The starting design is a 126-residue nanobody against ribosomal protein L7Ae from Eubacteriales. Its long CDR3 loop lies across the target's strands and neighbouring helices, with CDR1 and CDR2 touching the margins.

Target: MKNQVLSLLGIARRAGRLSLGHDAVDEALKKREAKLIILARDVSARTATHAQKAAQQAEIPCLALADGMEEIGMALGKKAGVIAVNDQGFAKRLTELANEAADKREG

Starting design: EVQLVESGGGLVQPGGSLRLSCAASGRTSSIKAMAWYRQAPGKGRELVAGIRSSGSTYYADSVKGRFTISRDNAKNTLYLQMNSLRPEDTAVYYCAAAGIPTILRFRELERFFPYWGQGTLVTVSS

Predicted complex (target, then binder):
């Protein structure tokens, strides 16, 4: 089975369009470079709440993936619980793919 | 910046019905998923039902066919219609909301709800 979201994240990383981890994501938000915040399935509740509120304050979308930090680490070459996508085109496509997957998973 | 207030709990006999309400206020247009959780004395908190802004719903096996979740978007109010109540439904019921689209199943979502109400007590007793 193809994981289209992780595949597109891999492409975005190779294009230099991702910030991985708390410090890099906070910097991307501060510089207003972040266009989408992505959370791994297994982040702590504190991290998930903080990132969601930060994205809301920055008026950008935030998504939680079905993949955990291990799967993300295998796809990207680095584990991350929180990711900023710093390109509007990638952010739009990732959001579309994620919403399609979410609807199918719940039925 | 989203506040949730539950109401409608109370004492009811087995086989009876109650309707819980959860009034949302604040930045309610950002709410993408809502759910009811419950916590019985001495037990962990458990998911009861959830609803997405798309209209998709989830029910725990223990309540399927007896409980109905719904949302009135105009009133920003979440409902839980509880029919055929049993003593094991006795719990504090909590409303939860998330302000982002989520690709997780409702069973995976608890840690991704930043907004919670304070709960309403439902007691089902002879």
């Amino acid at each position: 089975m193809k994981n289209q979201v992780l595949s597109l994240l891999g492409i975005a990383r190779r294009a230099g369009r991702l910030s991985l981890g708390h410090d890099a994501v906070d910097e991307a938000l501060k510089k207003r470079e972040a266009k989408l915040i992505i959370l791994a399935r297994d982040v702590s509740a504190r991290t998930a709440t903080h990132a969601q509120k930060a994205a809301q304050q920055a008026e950008i979308p935030c998504l939680a993936l079905a993949d955990g930090m291990e799967e993300i680490g295998m796809a990207l070459g680095k584990k991350a619980g929180v990711i900023a996508v710093n390109d509007q085109g990638f952010a739009k496509r990732l959001t579309e793919l994620a919403n399609e997957a979410a609807d199918k998973r719940e039925g | 910046e989203v506040q949730l207030v539950e109401s409608g709990g109370g004492l009811v006999q087995p086989g009876g019905s109650l309707r819980l309400s959860c009034a949302a206020s604040g930045r309610t247009s950002s709410i993408k998923a809502m759910a009811w959780y419950r916590q019985a004395p001495g037990k962990g908190r458990e998911l009861v039902a959830g609803i997405r802004s798309s209209g998709s719903t989830y029910y725990a096996d223990s309540v399927k066919g007896r409980f109905t979740i719904s949302r009135d978007n105009a009133k920003n109010t979440l409902y839980l219609q509880m029919n055929s109540l049993r003593p094991e439904d006795t719990a504090v019921y909590y409303c939860a909301a998330a302000g982002i689209p989520t690709i997780l199943r409702f069973r995976e979502l608890e840690r991704f709800f930043p907004y919670w109400g304070q709960g309403t007590l439902v007691t089902v007793s002879s």

Numbering is sequential along each chain, not by an antibody scheme. All structures and binding changes here are computed predictions, not measurements. Each mutant is made from the template, the best design so far, and compared with it.

In CDR1, Arg27 rests against the target's Gln56 and hydrogen-bonds to its backbone. Is a mutant with alanine in place of Arg27 predicted to outperform the template? No, it is on par, and the template stays. Ala27 makes no lasting contact, and the binder's Ser30 also loses its bond to Gln56, so these interactions appear dispensable.

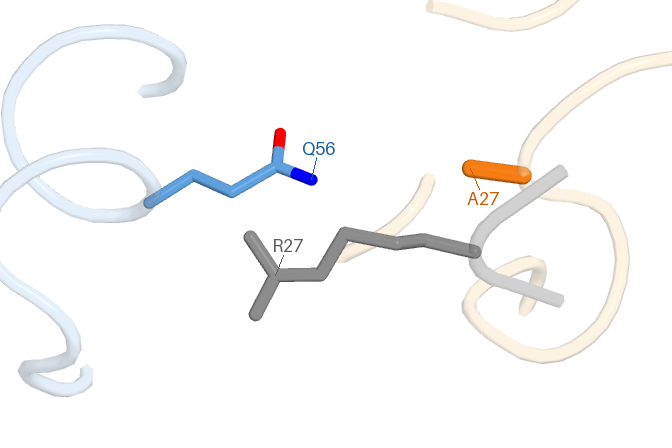
Alanine (orange) in place of Arg27 (gray), with the target's Gln56 (blue). Throughout, dashed lines are the polar contacts of just the one model drawn; some don't hold up in repeat predictions, and the text doesn't count them.

In CDR3, Arg111 hydrogen-bonds to the target's backbone at Val43 and touches its Ala45. Does tyrosine in place of Arg111 enhance predicted affinity? No, it diminishes it. No reliable pose emerges, but the long, rigid tyrosine may be unable to make that backbone bond.

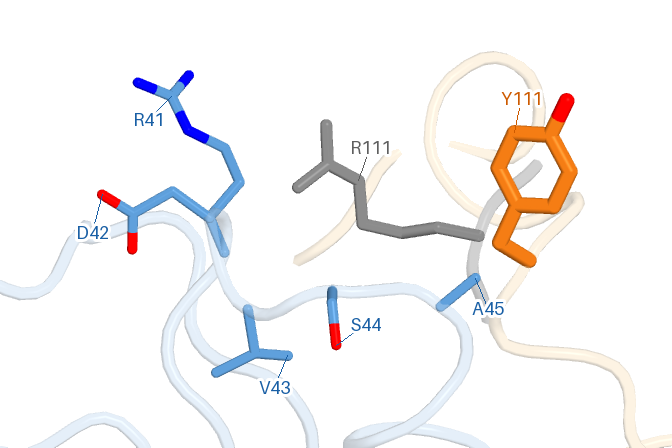
Tyrosine in place of Arg111, with target residues Arg41 to Ala45.

Phe112 sits among the target's Leu39, Arg41, Val43, Ala48 and Ala64, its backbone bonded to the target's Gln52. With tyrosine in place of Phe112, is predicted binding stronger, weaker or unchanged? Weaker. The mutant's placement is uncertain, though a hydroxyl is plausibly costly to bury in this largely nonpolar pocket.

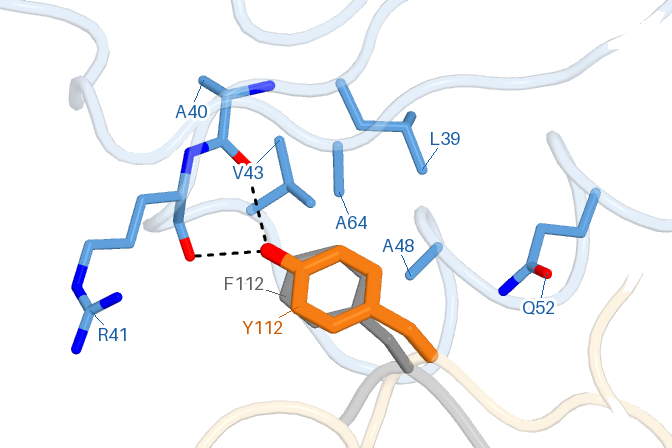
Tyrosine in place of Phe112, with the target's Leu39, Val43, Ala48 and Ala64.

Does leucine in place of Arg27, the CDR1 residue bonded to the target's Gln56, compromise predicted binding? No, it matches the template, which is retained. Leucine leans on Gln56 without the hydrogen bond, again suggesting that this position asks little of its side chain.

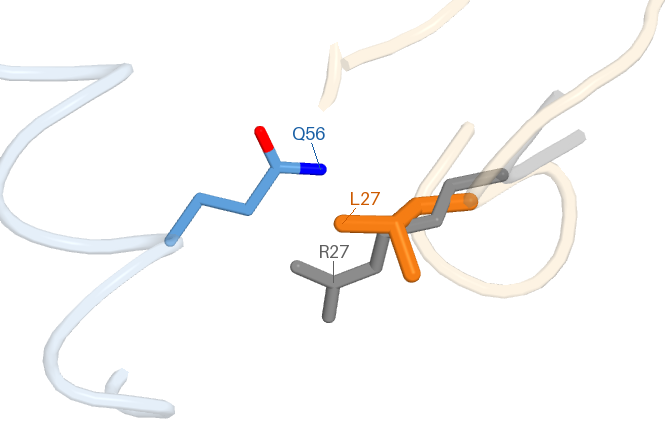
Leucine in place of Arg27, with the target's Gln56.

Is histidine in place of Arg111, which meets the target's Val43 and Ala45, expected to outperform the template? No, the two are level, and arginine stays. Histidine keeps both the Val43 backbone bond and the Ala45 contact, so a well-placed hydrogen-bond donor may matter more here than a full positive charge.

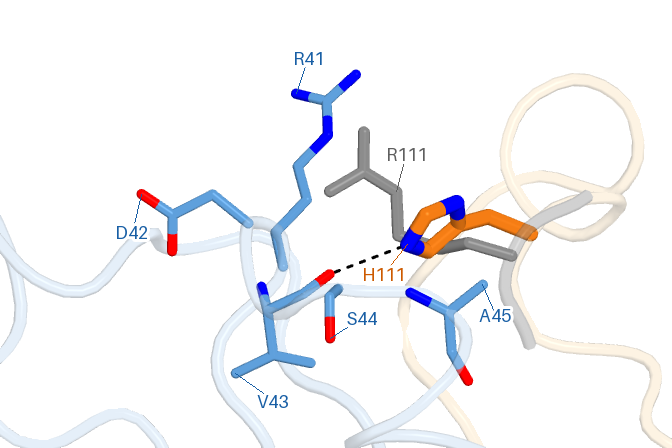
Histidine in place of Arg111, with target residues Arg41 to Ala45.

Tyr115, at the end of CDR3, hydrogen-bonds to the target's Gln56. Does asparagine in place of Tyr115 enhance modelled affinity? No, it lowers it. The new contacts cannot be read with confidence; asparagine may be too short to reach as tyrosine does.

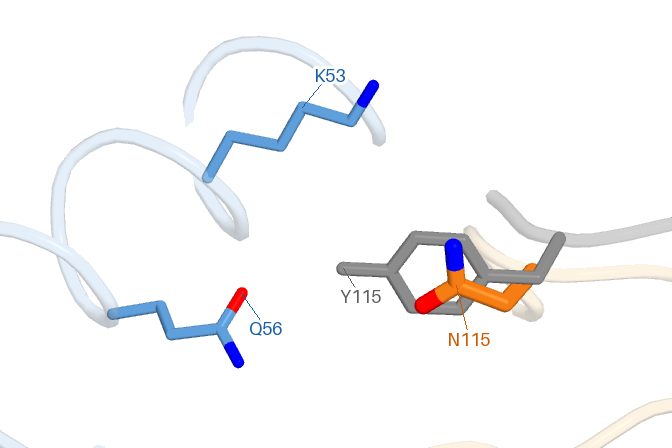
Asparagine in place of Tyr115, with the target's Lys53 and Gln56.

Ile100 in CDR3 lies against the target's Gln52, Cys62 and Leu63. Does valine in place of Ile100 make predicted binding stronger, weaker or no different? No different, so isoleucine remains. Valine gives up Leu63 but holds the other two, and a compact, branched hydrophobic group seems to suffice.

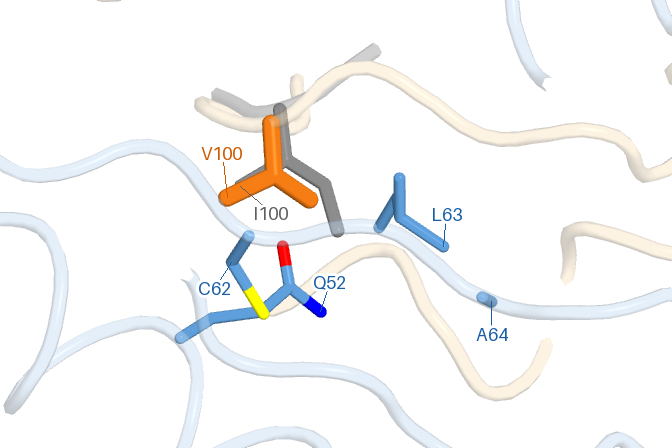
Valine in place of Ile100, with the target's Gln52, Cys62 and Leu63.

Does phenylalanine in place of Ile100, in that same niche by the target's Gln52 and Cys62, compromise predicted binding? Yes, it does. No dependable arrangement is found, and the ring may be too bulky for a space that takes isoleucine or valine.

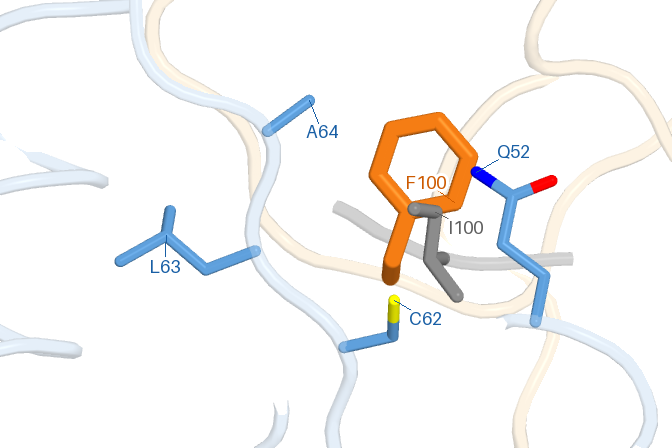
Phenylalanine in place of Ile100, with the target's Gln52, Cys62 and Leu63.

Is tryptophan in place of Phe112, in the pocket around the target's Leu39 and Val43, predicted to outperform the template? No, it underperforms, and its pose is unresolved. Together with the tyrosine result, this suggests little tolerance for a ring larger or more polar than phenylalanine's.

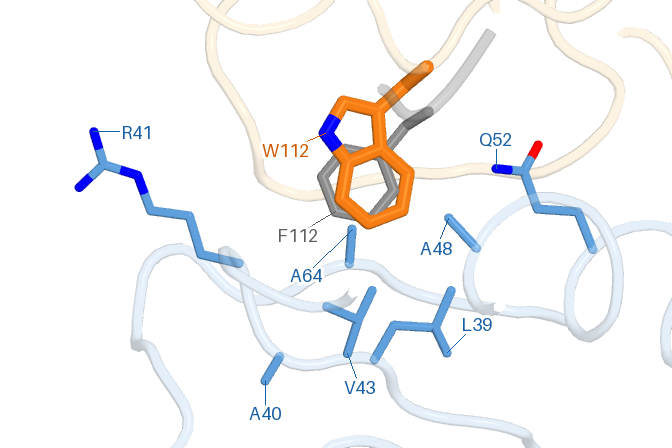
Tryptophan in place of Phe112, with the target's Leu39, Val43, Ala48 and Ala64.

Does arginine in place of Ile100, beside the target's Cys62 and Leu63, enhance computed affinity? No, it diminishes it. There is no trustworthy pose to inspect, but a long, charged side chain is probably a poor substitute for compact nonpolar packing.

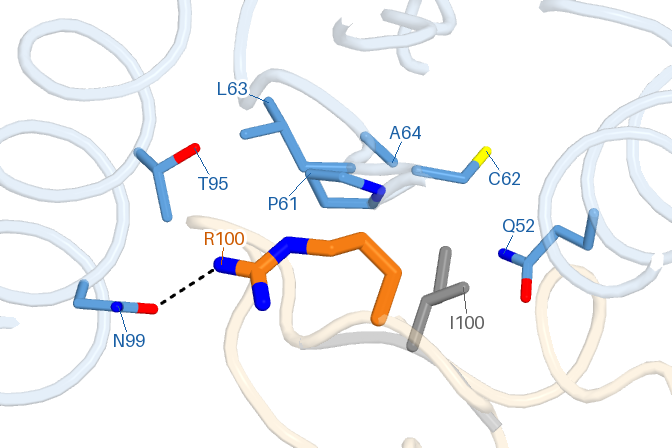
Arginine in place of Ile100, with the target's Gln52, Cys62, Leu63 and Asn99.

Gly99 in CDR3 only grazes the target's Gln52. With leucine in place of Gly99, is predicted binding stronger, weaker or unchanged? Stronger, and this mutant becomes the template. Leu99 lies against the target's Gln52 and Gln56, and its backbone hydrogen-bonds to Gln52. Elsewhere, the binder's Leu104 loses the target's Leu65 and Ala66, and the binder's Phe106 loses a backbone bond to the target's Glu106. Covering the helix, and perhaps stiffening the loop by removing glycine, apparently outweighs those losses.

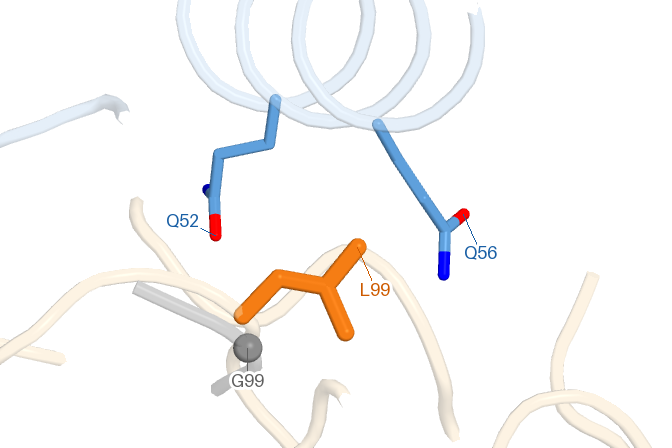
Leucine in place of Gly99, with the target's Gln52 and Gln56.

Further along CDR3, Ile103 now touches the target's Leu65, Ala98 and Ala102. Does serine in place of Ile103 compromise predicted binding? Yes, it does. Serine keeps Ala102 and gains a backbone bond to the target's Arg105, which probably fails to repay the lost hydrophobic contact in this template.

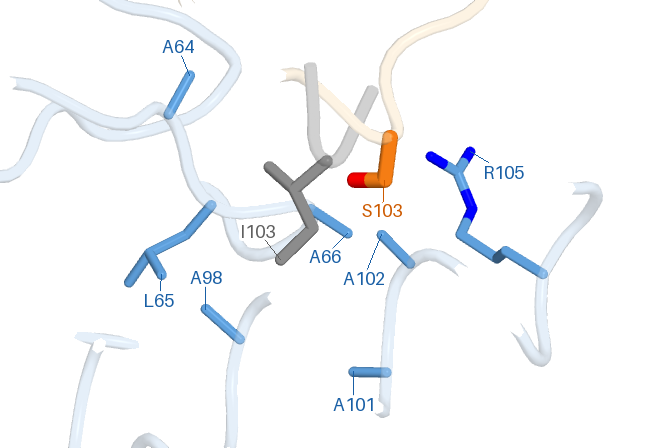
Serine in place of Ile103, with the target's Leu65, Ala98, Ala102 and Arg105.

Pro114 in CDR3 rests on the target's helix at Thr49 and Gln52. Is asparagine in place of Pro114 expected to outperform the template? No, it falls far short, with no reliable pose. Proline may both supply a packing surface and restrain the backbone near the binder's Phe112, and asparagine would do neither well.

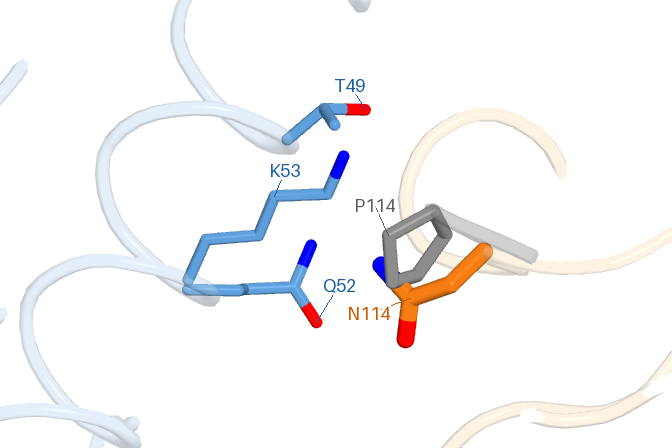
Asparagine in place of Pro114, with the target's Thr49, Gln52 and Lys53.

Pro101 in CDR3 makes only glancing contact with the target's strand at Cys62 and Leu63. Does glutamate in place of Pro101 enhance predicted affinity? Yes, and it joins Leu99 in the template. Glu101 forms backbone-to-backbone hydrogen bonds with the target's Cys62 and Ala64. The binder's Thr102 now touches Ala64, and its Leu104 regains the target's Leu65 and Ala66. Proline has no amide hydrogen to donate, so the gain may come from freeing the backbone to pair with the strand more than from glutamate's charge.

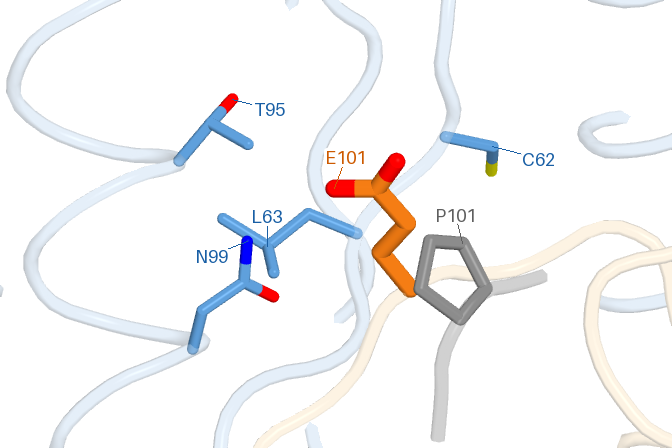
Glutamate in place of Pro101, with the target's Cys62, Leu63, Thr95 and Asn99.

The binder's Arg105 touches the target's own Arg105 and Glu106, bringing two positive charges close. With tyrosine in place of the binder's Arg105, is predicted binding stronger, weaker or unchanged? Weaker. Tyrosine touches both residues without the repulsion. The binder's Ile100 gains the target's Leu63 and Ala64, while its Leu104 loses the target's Leu65. These contacts do not readily explain the decline.

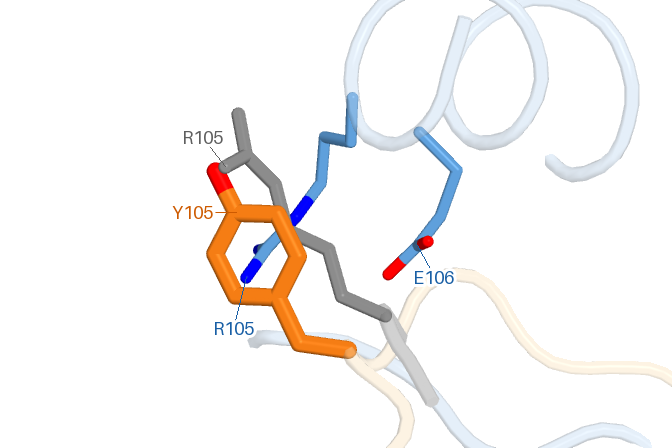
Tyrosine in place of the binder's Arg105, with the target's Arg105 and Glu106.

In the present template, Ile100 contacts the target's Gln52 and Cys62. Does asparagine in place of Ile100 compromise modelled binding? Yes, severely. Asparagine reaches the same residues, but the binder's Leu99 loses both its hydrogen bond and its packing with Gln52. Similar size seems insufficient, and a polar group here may unsettle the adjoining loop.

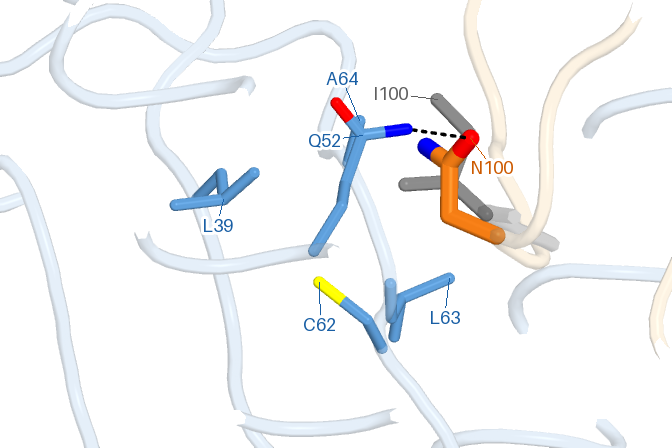
Asparagine in place of Ile100, with the target's Leu39, Gln52 and Cys62.

With Glu101 in the template, Ile103 touches the target's Leu65, Ala66, Ala98, Ala101 and Ala102, and its backbone bonds to the target's Arg105. Is serine in place of Ile103 predicted to outperform this template? Yes, and it is carried forward. Ser103 touches only the target's Ala101, so its contacts do not explain the gain. The template in which serine did worse differs only by having Pro101. Perhaps, once the loop pairs with the strand, a small residue lets it settle with less strain.

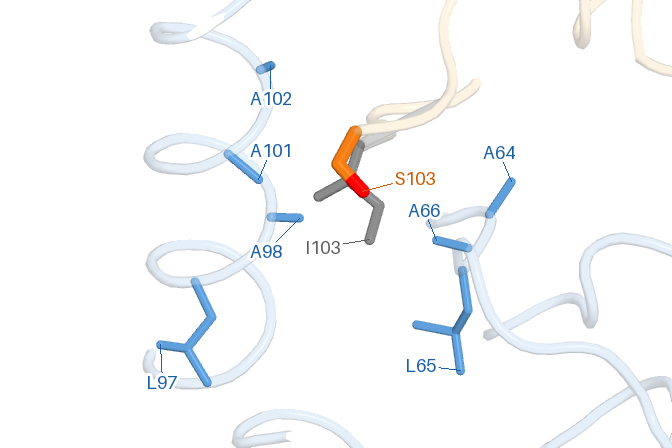
Serine in place of Ile103, with the target's Leu65, Ala66, Ala98, Ala101 and Ala102.

The best design overall carries leucine in place of Gly99, glutamate in place of Pro101 and serine in place of Ile103. It is predicted to bind far better than the starting design, and its interface is modelled with confidence.

Final design: EVQLVESGGGLVQPGGSLRLSCAASGRTSSIKAMAWYRQAPGKGRELVAGIRSSGSTYYADSVKGRFTISRDNAKNTLYLQMNSLRPEDTAVYYCAAALIETSLRFRELERFFPYWGQGTLVTVSS

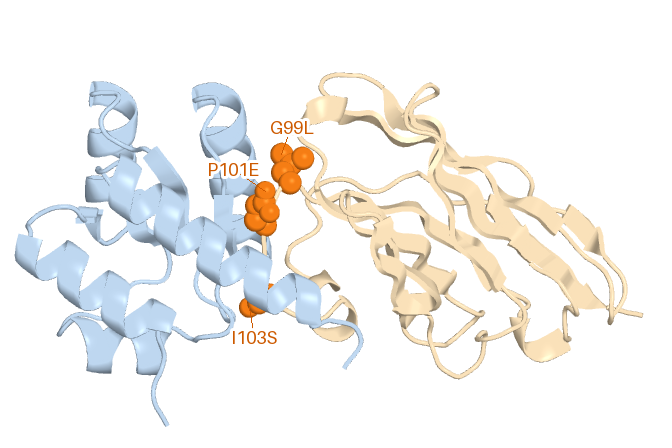
The final complex, with the target pale blue, the binder pale orange and the side chains that differ from the start as orange spheres.

For this target, the predictions favor an interface carried by CDR3. They favor leucine at binder position 99 against the target's Gln52 and Gln56, a compact hydrophobic residue such as isoleucine or valine at 100, and a residue at 101, here glutamate, whose backbone can pair with the target's Cys62 and Ala64. Binder position 103 depends on that choice, preferring isoleucine with Pro101 and serine with Glu101. Further along the binder, they favor arginine over tyrosine at 105, arginine or histidine at 111 to reach the target's backbone, phenylalanine in the pocket at 112, proline at 114 and tyrosine at 115. Position 27 in CDR1 appears permissive. The predictions disfavor aromatic, charged or polar side chains at 100, tyrosine at 111, larger rings at 112, and asparagine at 114 or 115.